# Reshaping an antibody surface against an HU family DNA-binding protein

The target is an HU family DNA-binding protein from Aquisalimonas; the sequence used here may be only one domain of it. HU proteins are small, basic bacterial proteins that bind DNA and help organise the chromosome. Every structure and every binding effect described below is computed, not measured in a laboratory.

Target sequence: MTKELKKAELIDSITERVDGVTKKQVHDVLQALADTVTYHVQEGTKATLPGLGKFLLTERAARQGRNPRTGQSIQIPAAKTPKFQPAKAFKSAVSG

Starting binder, an antibody Fv with VH and VL chains: VH: QVQLVESGGGLVKPGGSLRLSCVSSGFTVGENAMSWVRQAPGGGLEWVANINAGGTSAYYVDSVKGRFTSSRDNTKNSLFLQLNSLRAEDTGIYYCTRQKNETANWGQGTLVTVSS VL: DVVLTQSPLSLPVILGQPASISCRSSQSLEYAEGVNALNWFQQRPGQSPRRLIYKASNRASGVPERFSGSGSGTDFTLEISRVEAEDVGIYYCMQDLQEPHTFGQGTKVEIK

A model of the two together, with the target as the first chain:
Amino acid sequence: MTKELKKAELIDSITERVDGVTKKQVHDVLQALADTVTYHVQEGTKATLPGLGKFLLTERAARQGRNPRTGQSIQIPAAKTPKFQPAKAFKSAVSG
Amino acid sequence: QVQLVESGGGLVKPGGSLRLSCVSSGFTVGENAMSWVRQAPGGGLEWVANINAGGTSAYYVDSVKGRFTSSRDNTKNSLFLQLNSLRAEDTGIYYCTRQKNETANWGQGTLVTVSS
Amino acid sequence: DVVLTQSPLSLPVILGQPASISCRSSQSLEYAEGVNALNWFQQRPGQSPRRLIYKASNRASGVPERFSGSGSGTDFTLEISRVEAEDVGIYYCMQDLQEPHTFGQGTKVEIK
């Protein structure tokens, strides 16, 4: 079972690392980060998080699939989806 | 097992100075955000100072700003609180503790008495 | 500064019976959905304080299940389901939402 660092634990961890911030301020910054990345990616702009990577918008073409319960053919419509590209530094730090 | 031991308390006249120490085992002080808390006669607790994990800044309660300074010495796994311009209302037991939520890493405390 | 007000300040209890302590904050302590920066500490006679509860309702390591915390926003409660002799002492609520971290006045729990 893999442990998950959930929102409250992430806020606590960041607060301990950053001078002069409150847990509320860290929460607000994380919320603003998510909103900012979402807005710009929706507009087709790449959003870079230094040291981690970048978020961008990709498109998937419409395609045909199958209902796994019935085996019947279904149509899967075209979709825009977010994608994350890890930075080289992040990949290197994680893999050691 | 985490242990914290405070020292450096004593009897001092108003206007005097003391230097408190906090030595830990079971974790590295310099990698942890740490706090100083004092307990007045009669039991009230007051959070006096916070120092971030890197030791680059600290926060002090208004009643001690400009008079108290917290620092650390990584070579001794130690946290310090310099108490200057002491007043009678600074009298109390001083504890160091780690800010980590899941555990309460309090020392046994060191007594500071400010009296003429 | 965030002000915490406890009630009662003195709580005589009977062994084996429940006990309850209230803490009210001058401002909301919620910083994430359902997460509040409210702690409860216990100080037994002659000992250092120890954390019982963090984030309003989570027991710290090694804390017996008879201790529970509840509440959100500005109103919080510590409950002891069945008081034992070793529960005598002073109980404090504390907020770590923002600096300075602040304590309530304390509640002295004593056996009748």
């Amino acid at each position: 079972m893999t442990k998950e660092l959930k929102k409250a634990e992430l806020i606590d961890s960041i607060t301990e690392r950053v001078d002069g911030v409150t847990k509320k301020q860290v929460h607000d910054v994380l919320q603003a980060l998510a909103d900012t990345v979402t807005y710009h990616v929706q507009e087709g702009t790449k959003a870079t998080l230094p040291g981690l990577g970048k978020f961008l918008l990709t498109e998937r073409a419409a395609r045909q699939g199958r209902n796994p319960r019935t085996g019947q053919s279904i149509q899967i419509p075209a979709a825009k989806t977010p994608k994350f590209q890890p930075a080289k530094a992040f990949k290197s730090a994680v893999s050691g | 097992q985490v242990q914290l031991v405070e020292s450096g308390g004593g009897l001092v006249k108003p206007g005097g100075s003391l230097r408190l120490s906090c030595v830990s085992s079971g974790f590295t002080v310099g990698e942890n955000a740490m706090s100083w808390v004092r307990q007045a006669p009669g039991g009230g607790l007051e959070w006096v100072a916070n120092i971030n994990a890197g030791g680059t800044s600290a926060y002090y309660v208004d009643s001690v700003k400009g008079r108290f300074t917290s620092s650390r010495d990584n070579t001794k796994n130690s946290l310090f609180l310099q108490l200057n311009s002491l007043r009678a209302e600074d009298t109390g037991i001083y504890y160091c503790t780690r800010q980590k939520n899941e555990t309460a890493n309090w020392g046994q405390g060191t007594l500071v008495t400010v009296s003429s | 500064d965030v002000v915490l007000t406890q009630s009662p300040l003195s709580l005589p209890v009977i062994l084996g019976q429940p006990a309850s302590i209230s803490c009210r904050s001058s401002q909301s302590l919620e910083y994430a959905e359902g997460v509040n920066a409210l702690n409860w500490f216990q100080q037994r006679p002659g000992q250092s304080p120890r954390r019982l509860i963090y984030k309003a309702s989570n027991r710290a390591s090694g804390v017996p299940e008879r201790f529970s915390g509840s509440g959100s926003g500005t109103d919080f409660t510590l409950e002891i389901s069945r008081v034992e002799a070793e529960d005598v002492g002073i109980y404090y609520c504390m907020q770590d939402l923002q600096e300075p971290h602040t304590f309530g006045q304390g509640t002295k729990v004593e056996i009748k």

Residues are numbered sequentially along each chain, not by an antibody scheme.

The site on the target is a helical surface with a neighbouring loop, and it is strongly charged. Target Glu9 and Asp12 supply negative charge, target Lys23 supplies positive charge, and target Ala8 and Ile11 form a small greasy patch between them. Target Asp19 and Thr22 lie at the loop side.

In the starting model, VL does much of the work. VL Tyr31 lies against target Ile11 and Lys23 and hydrogen-bonds to target Asp12. VL Lys55 forms salt bridges with target Glu9 and Asp12, and VL Asp96 forms one with target Lys23. On VH, Asn52 and Ser57 meet target Asp19, while Asn101 hydrogen-bonds to target Asp12. This design is the first reference; a variant takes over that role only if it is predicted to bind better.

## VL Tyr31Leu + VL Leu97Ile

Seemingly, the Tyr31Leu + Leu97Ile variant's affinity for the target is lower than the reference's, so the starting design stays. In the reference, VL Tyr31 combines ring contacts with a hydrogen bond to target Asp12, and VL Leu97 pairs backbone to backbone with target Lys23. The variant has no reliably modelled placement, so its new contacts cannot be read. Leucine has no hydroxyl to offer Asp12, which may contribute, but the two replacements are not separated.

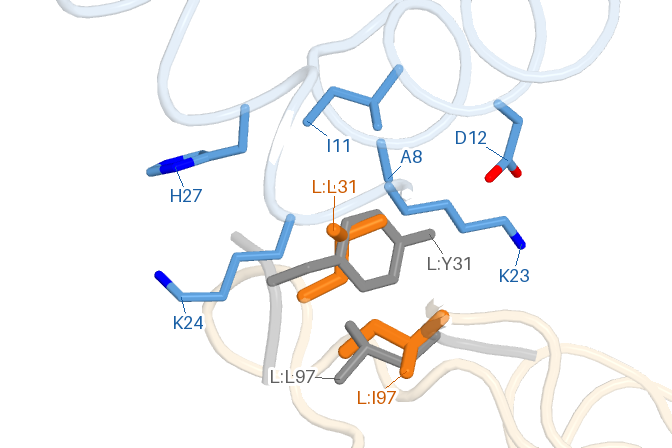
VL Tyr31Leu and VL Leu97Ile near target Ile11, Asp12 and Lys23, with the old side chains gray, the new ones orange and the target's residues blue. Here and below, any dashes link polar atoms that lie close in one sampled model; some don't hold up in repeat predictions, and the text doesn't count them.

## VL Tyr31Arg

Introducing Tyr31Arg alone into the binder is predicted to lower its affinity for the target, and the reference is unchanged. The tyrosine's contacts are those just described; where the arginine settles is uncertain in the model. Arginine could attract target Asp12, but it also brings positive charge towards target Lys23, and that repulsion may be part of the cost.

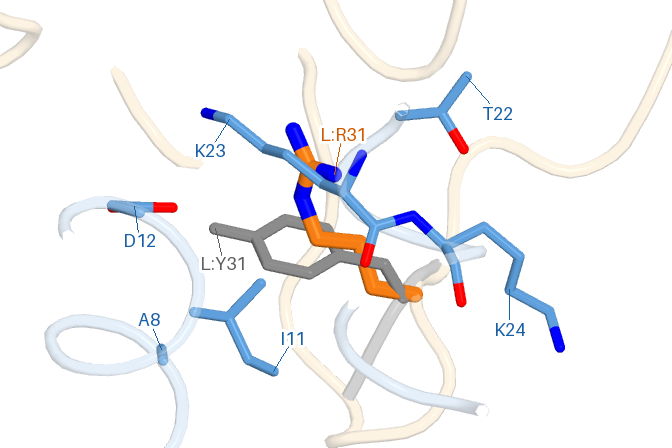
VL Tyr31Arg, laid onto the earlier design's pose, near target Asp12, Lys23 and Lys24.

## VL Ala32Thr

The complex formed by the target and the binder bearing Ala32Thr is likely tighter than with the reference, and this variant becomes the new reference. VL Ala32 only grazes target Ile11 and His27. Threonine rests against target Ala8, Ile11 and His27 and hydrogen-bonds to His27, while the backbone of neighbouring VL Tyr31 gains its own hydrogen bond to His27. With a single replacement, the predicted gain belongs to threonine, plausibly because it adds both a little bulk and a hydroxyl.

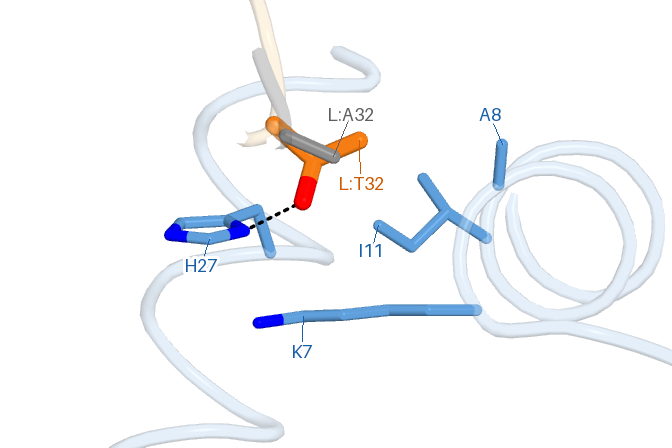
VL Ala32Thr beside target Ala8, Ile11 and His27.

## VL Tyr31Trp + VL Leu97Thr

In the event of Tyr31Trp + Leu97Thr, affinity for the target will probably decrease sharply; the Thr32 design remains the reference. There, VL Tyr31 touches target Ile11, Lys23 and Lys24 and keeps its bond to Asp12. The model gives no dependable position for either new side chain. Tryptophan is aromatic but larger than tyrosine and lacks its hydroxyl, so it may be a poor substitute, though Leu97Thr may share the blame.

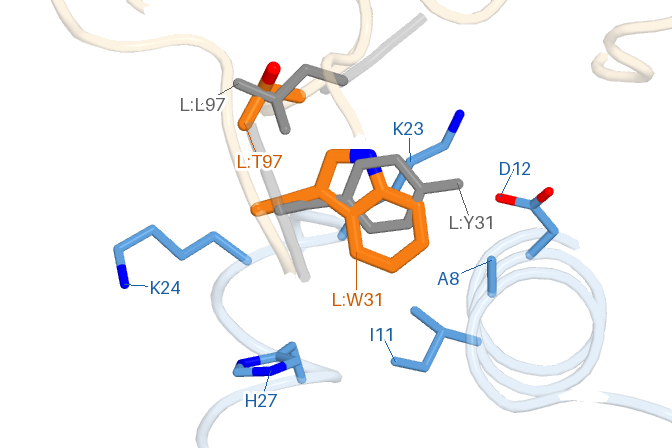
VL Tyr31Trp and VL Leu97Thr near target Ile11, Asp12, Lys23 and His27.

## VH Asn52Tyr + VL Tyr31Asp

Seemingly, the Asn52Tyr + Tyr31Asp variant's affinity is far lower than the reference's, and neither replacement is kept. VH Asn52 has only marginal contact with target Glu16 and Arg17 at this stage, whereas VL Tyr31 is deeply involved. The new contacts cannot be trusted. Aspartate at VL 31 would set a negative charge near target Asp12, a likely source of repulsion, but the pair leaves the individual effects unresolved.

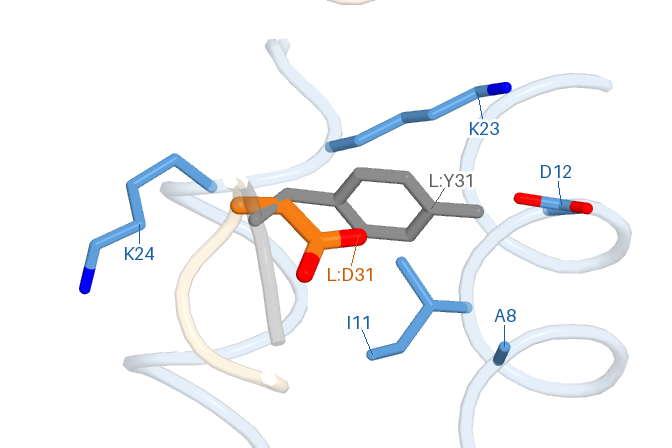
VL Tyr31Asp, laid onto the earlier design's pose, near target Ile11, Asp12 and Lys23.

## VH Ala58Val + VL Ser28Asp

Introducing Ala58Val + Ser28Asp into the binder is predicted to raise its affinity for the target, and both replacements carry forward in the new reference. The direct contacts do not explain why: VH residue 58 merely skims target Asp19 before and after, and VL residue 28 has no lasting contact either way. Elsewhere, the VH Asn52 side chain gains a hydrogen bond to the backbone of target Arg17, which may help. Neither replacement can claim the gain.

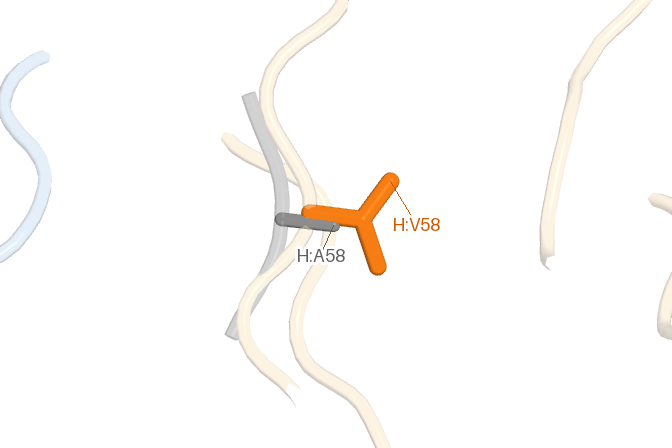
VH Ala58Val, with no target residue close enough to be drawn.

## VH Ala53Ser + VL Tyr31Met

The complex formed by the target and the binder bearing Ala53Ser + Tyr31Met is likely much looser than with the reference, which stays in place. VH Ala53 had paired backbone to backbone with target Glu16 and rested on Arg17; Ser53 holds no stable contact. VL Met31 still covers target Ala8, Ile11 and Lys23, but the bonds to Asp12 and His27 are gone. VL Lys55 also loses its salt bridge with Glu9. Methionine's greasy contact probably cannot replace tyrosine's polar one, although the serine may matter too.

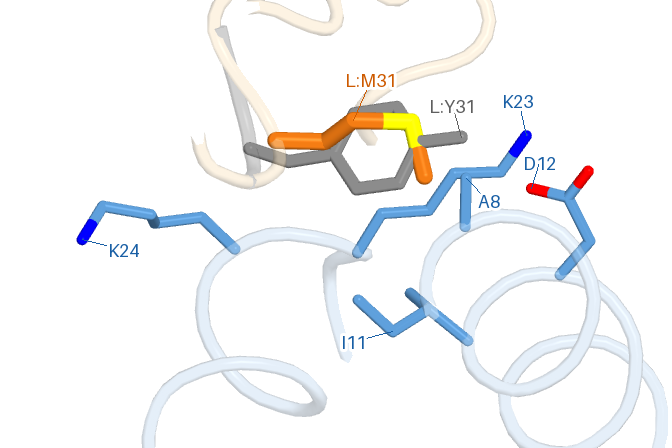
VL Tyr31Met near target Ala8, Ile11, Asp12 and Lys23.

## VH Gly54Phe + VL Tyr31Phe

In the event of Gly54Phe + Tyr31Phe, affinity for the target will probably decrease, and the reference holds. VH Phe54 gains contact with target Arg17 where glycine had none. VL Phe31 keeps the ring against target Ile11, Lys23 and Lys24 and adds Ala8, but loses the hydrogen bonds to Asp12 and His27. Since phenylalanine is essentially tyrosine without the hydroxyl, that missing group is a reasonable suspect, with Gly54Phe as a confounder.

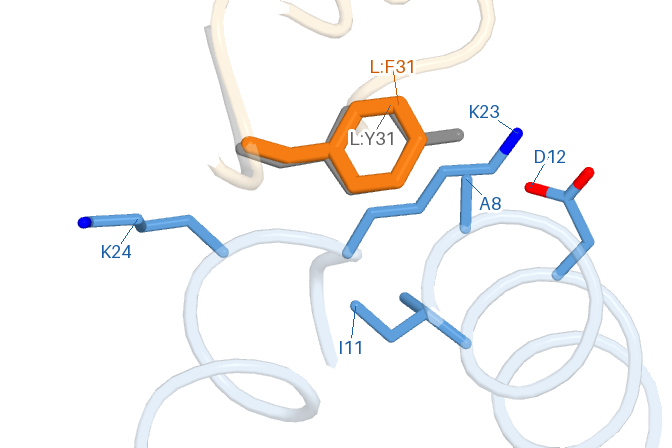
VL Tyr31Phe near target Ala8, Ile11, Asp12 and Lys23.

## VL Thr32Gln + VL Glu99His

Seemingly, the Thr32Gln + Glu99His variant's affinity is far lower than the reference's, so Thr32 and Glu99 remain. VL Gln32 reaches target Lys7 and the backbone of Ala8, but gives up threonine's contact with Ile11 and its hydrogen bond to His27. Replacing VL Glu99 removes a negative charge close to target Asp19, which by itself might have been expected to help. The VH bonds to the backbones of target Glu16 and Arg17 also vanish. Glutamine's greater length may disturb the compact fit, but the pairing leaves this open.

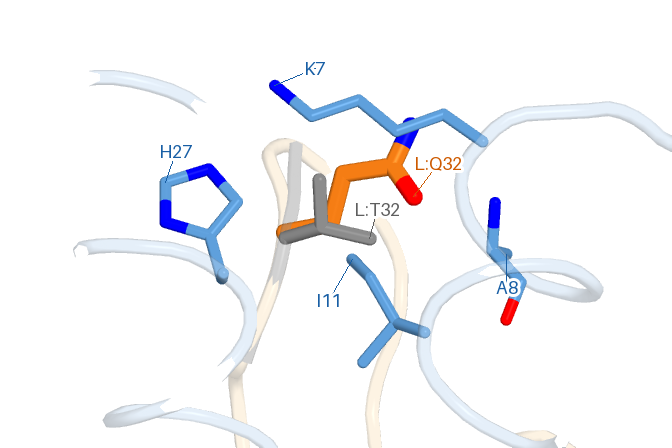
VL Thr32Gln near target Lys7, Ala8, Ile11 and His27.

## VL Lys55Ser + VL Asp96Asn

Introducing Lys55Ser + Asp96Asn into the binder is predicted to lower its affinity for the target sharply; the reference keeps both charged residues. VL Lys55 bridges target Glu9 and Asp12, while Ser55 has no lasting contact. VL Asp96 bridges target Lys23, while Asn96 only brushes it. Both replacements swap a charged side chain for a neutral one, so the loss of opposite-charge attraction is the likely reason, in unknown shares.

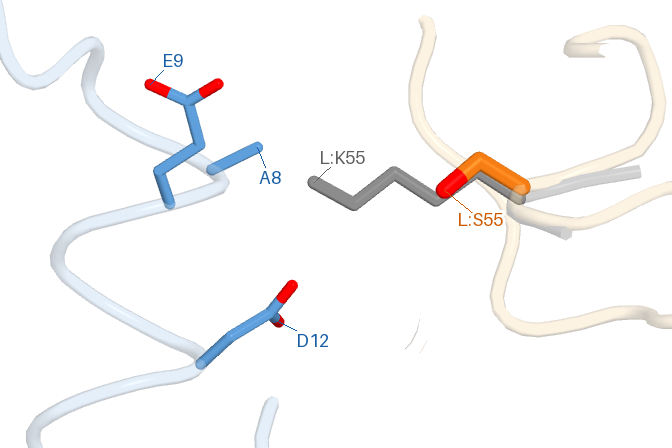
VL Lys55Ser near target Ala8, Glu9 and Asp12.

## VL Tyr31Gln + VL Leu97Phe

The complex formed by the target and the binder bearing Tyr31Gln + Leu97Phe is likely much looser than with the reference, which is retained. The model cannot place either new residue with confidence. Glutamine is polar but has no aromatic ring, so it may not recover tyrosine's contacts with target Ile11 and the lysines. Any effect of the bulkier Phe97 is mixed in.

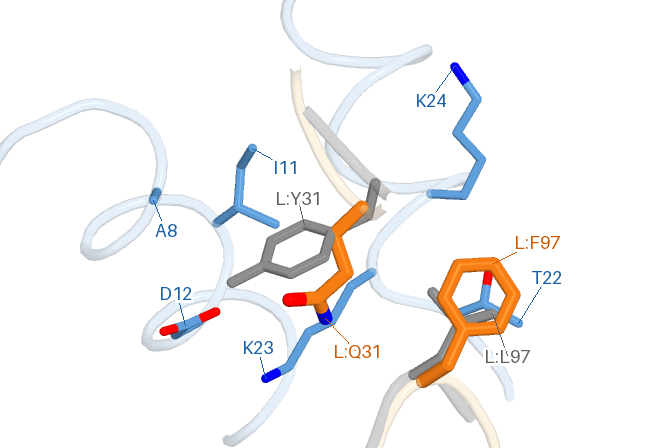
VL Tyr31Gln and VL Leu97Phe, laid onto the earlier design's pose, near target Ile11, Asp12, Lys23 and Lys24.

## VL Tyr31Leu + VL Ala37Asp

In the event of Tyr31Leu + Ala37Asp, affinity for the target will probably decrease sharply, leaving the reference as it was. VL Ala37 has only slight contact with target Lys23, so an aspartate might look attractive there, yet its modelled position is unreliable. Leu31 again lacks both ring and hydroxyl, a plausible weakness, but Ala37Asp is never tested alone.

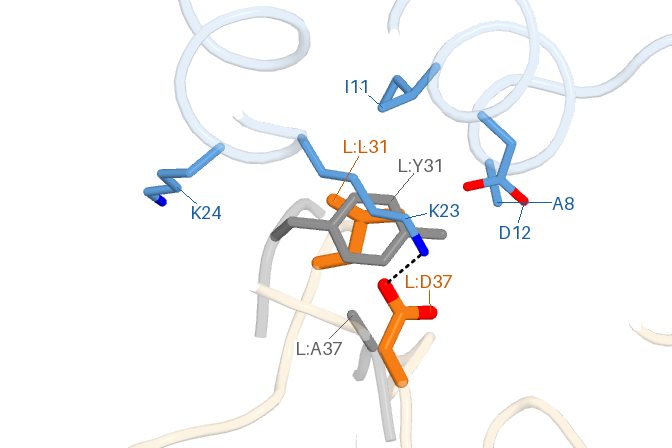
VL Tyr31Leu and VL Ala37Asp near target Ile11, Asp12 and Lys23.

## VH Val58Ile + VL Thr32Leu

Seemingly, the Val58Ile + Thr32Leu variant's affinity is lower than the reference's, and neither replacement is adopted. VH residue 58 remains at the margin of target Asp19. VL Leu32 touches target Lys7, Ala8, Ile11 and His27, more residues than threonine does, but loses the hydrogen bond to His27; the VL Tyr31 backbone loses its bond there too. Extra greasy contact apparently does not compensate for the missing hydroxyl, if position 32 is the cause.

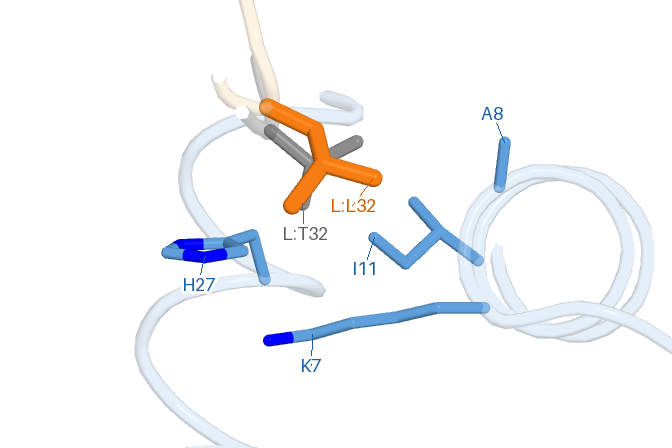
VL Thr32Leu near target Lys7, Ala8, Ile11 and His27.

## VL Thr32Val + VL Gln98Gly

Introducing Thr32Val + Gln98Gly into the binder is predicted to lower its affinity for the target, and the reference persists. VL Val32 touches target Lys7 and Ala8 but leaves Ile11 and His27. VL Gln98 rests on target Thr22, while Gly98 makes only faint contact with Val21 and Thr22. Valine is close to threonine in size but has no hydroxyl, which may explain part of the loss; glycine's missing side chain may explain another part.

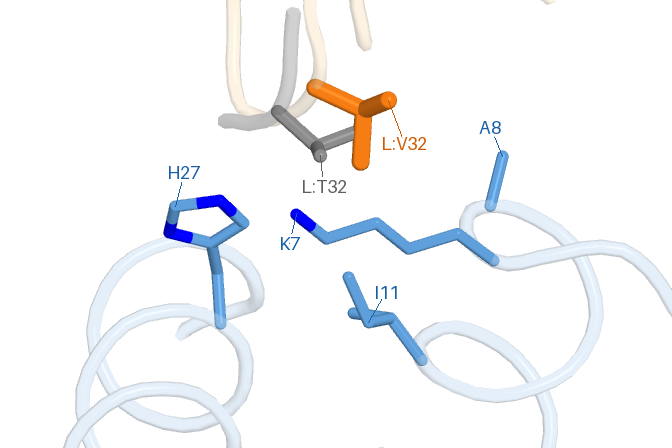
VL Thr32Val near target Lys7, Ala8, Ile11 and His27.

## VH Ala53Val + VL Asp96Arg

The complex formed by the target and the binder bearing Ala53Val + Asp96Arg is likely looser than with the reference, which stays. VH Val53 preserves the backbone pairing with target Glu16 and touches both Glu16 and Arg17. VL Arg96, by contrast, loses the salt bridge and has only weak contact with target Glu16 and Lys23. Putting positive charge near Lys23 is the likelier problem, though Val53 is not cleared.

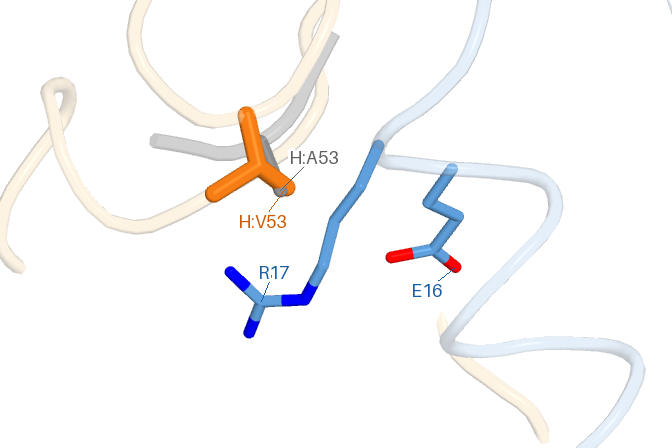
VH Ala53Val near target Glu16 and Arg17.

## VH Asn52Lys + VL Leu97Val

In the event of Asn52Lys + Leu97Val, affinity for the target will probably increase, and both replacements enter the reference. VH Asn52 had bonded to the backbone of target Arg17; Lys52 instead lies along Arg17, Val18 and Asp19. VL Val97 keeps the backbone pairing with Lys23 and adds contact with Lys24, where the VL Asp28 backbone also gains a hydrogen bond. Lysine's charge may suit nearby Asp19, but credit for the gain stays shared.

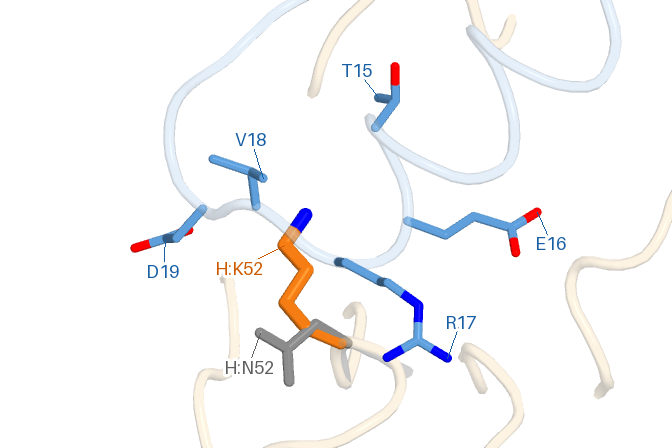
VH Asn52Lys near target Arg17, Val18 and Asp19.

## The best design

The best design overall is this last reference. It carries VH Asn52Lys and Ala58Val with VL Ser28Asp, Ala32Thr and Leu97Val, and its predicted affinity is far higher than the starting design's. Confidence in its modelled interface is moderate, and whether it really binds is unknown.

Final binder: VH: QVQLVESGGGLVKPGGSLRLSCVSSGFTVGENAMSWVRQAPGGGLEWVANIKAGGTSVYYVDSVKGRFTSSRDNTKNSLFLQLNSLRAEDTGIYYCTRQKNETANWGQGTLVTVSS VL: DVVLTQSPLSLPVILGQPASISCRSSQDLEYTEGVNALNWFQQRPGQSPRRLIYKASNRASGVPERFSGSGSGTDFTLEISRVEAEDVGIYYCMQDVQEPHTFGQGTKVEIK

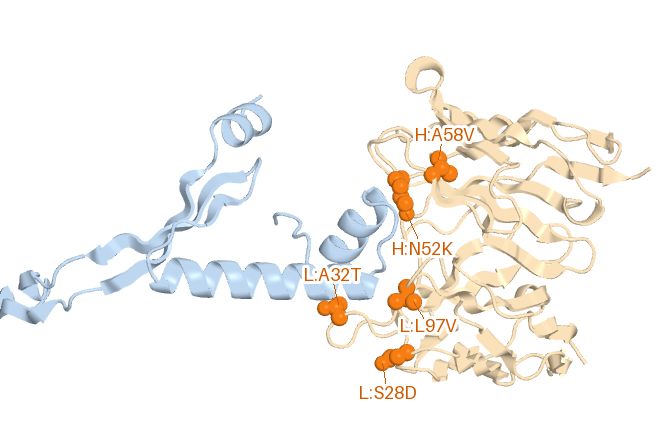
The whole final complex, with the target pale blue, the binder pale orange and the side chains that differ from the start shown as orange spheres.

## What this target wants from a binder

The predictions favor keeping tyrosine at VL 31, where a ring meets target Ile11, Lys23 and Lys24 and a hydroxyl serves Asp12. Leucine, arginine, tryptophan, aspartate, methionine, phenylalanine and glutamine all fare worse there, though only arginine is tested alone.

At VL 32 they favor a small side chain with a hydroxyl. Threonine beats alanine in a clean comparison; glutamine, leucine and valine also lose, but always with a partner replacement.

Charge should oppose charge: a positive residue at VL 55 for target Glu9 and Asp12, and a negative one at VL 96 for Lys23. Neutral or reversed charge at VL 96 is best avoided, with the caveat that these changes are never isolated.

On VH, lysine at 52 and alanine at 53 look favorable beside target Glu16, Arg17 and Asp19, and valine at VL 97 suits Lys23 and Lys24, but these preferences also rest on paired replacements. The broader lesson is that added contact alone is a poor guide: several variants touch more of the target yet are predicted to bind less well once a hydrogen bond or salt bridge is lost.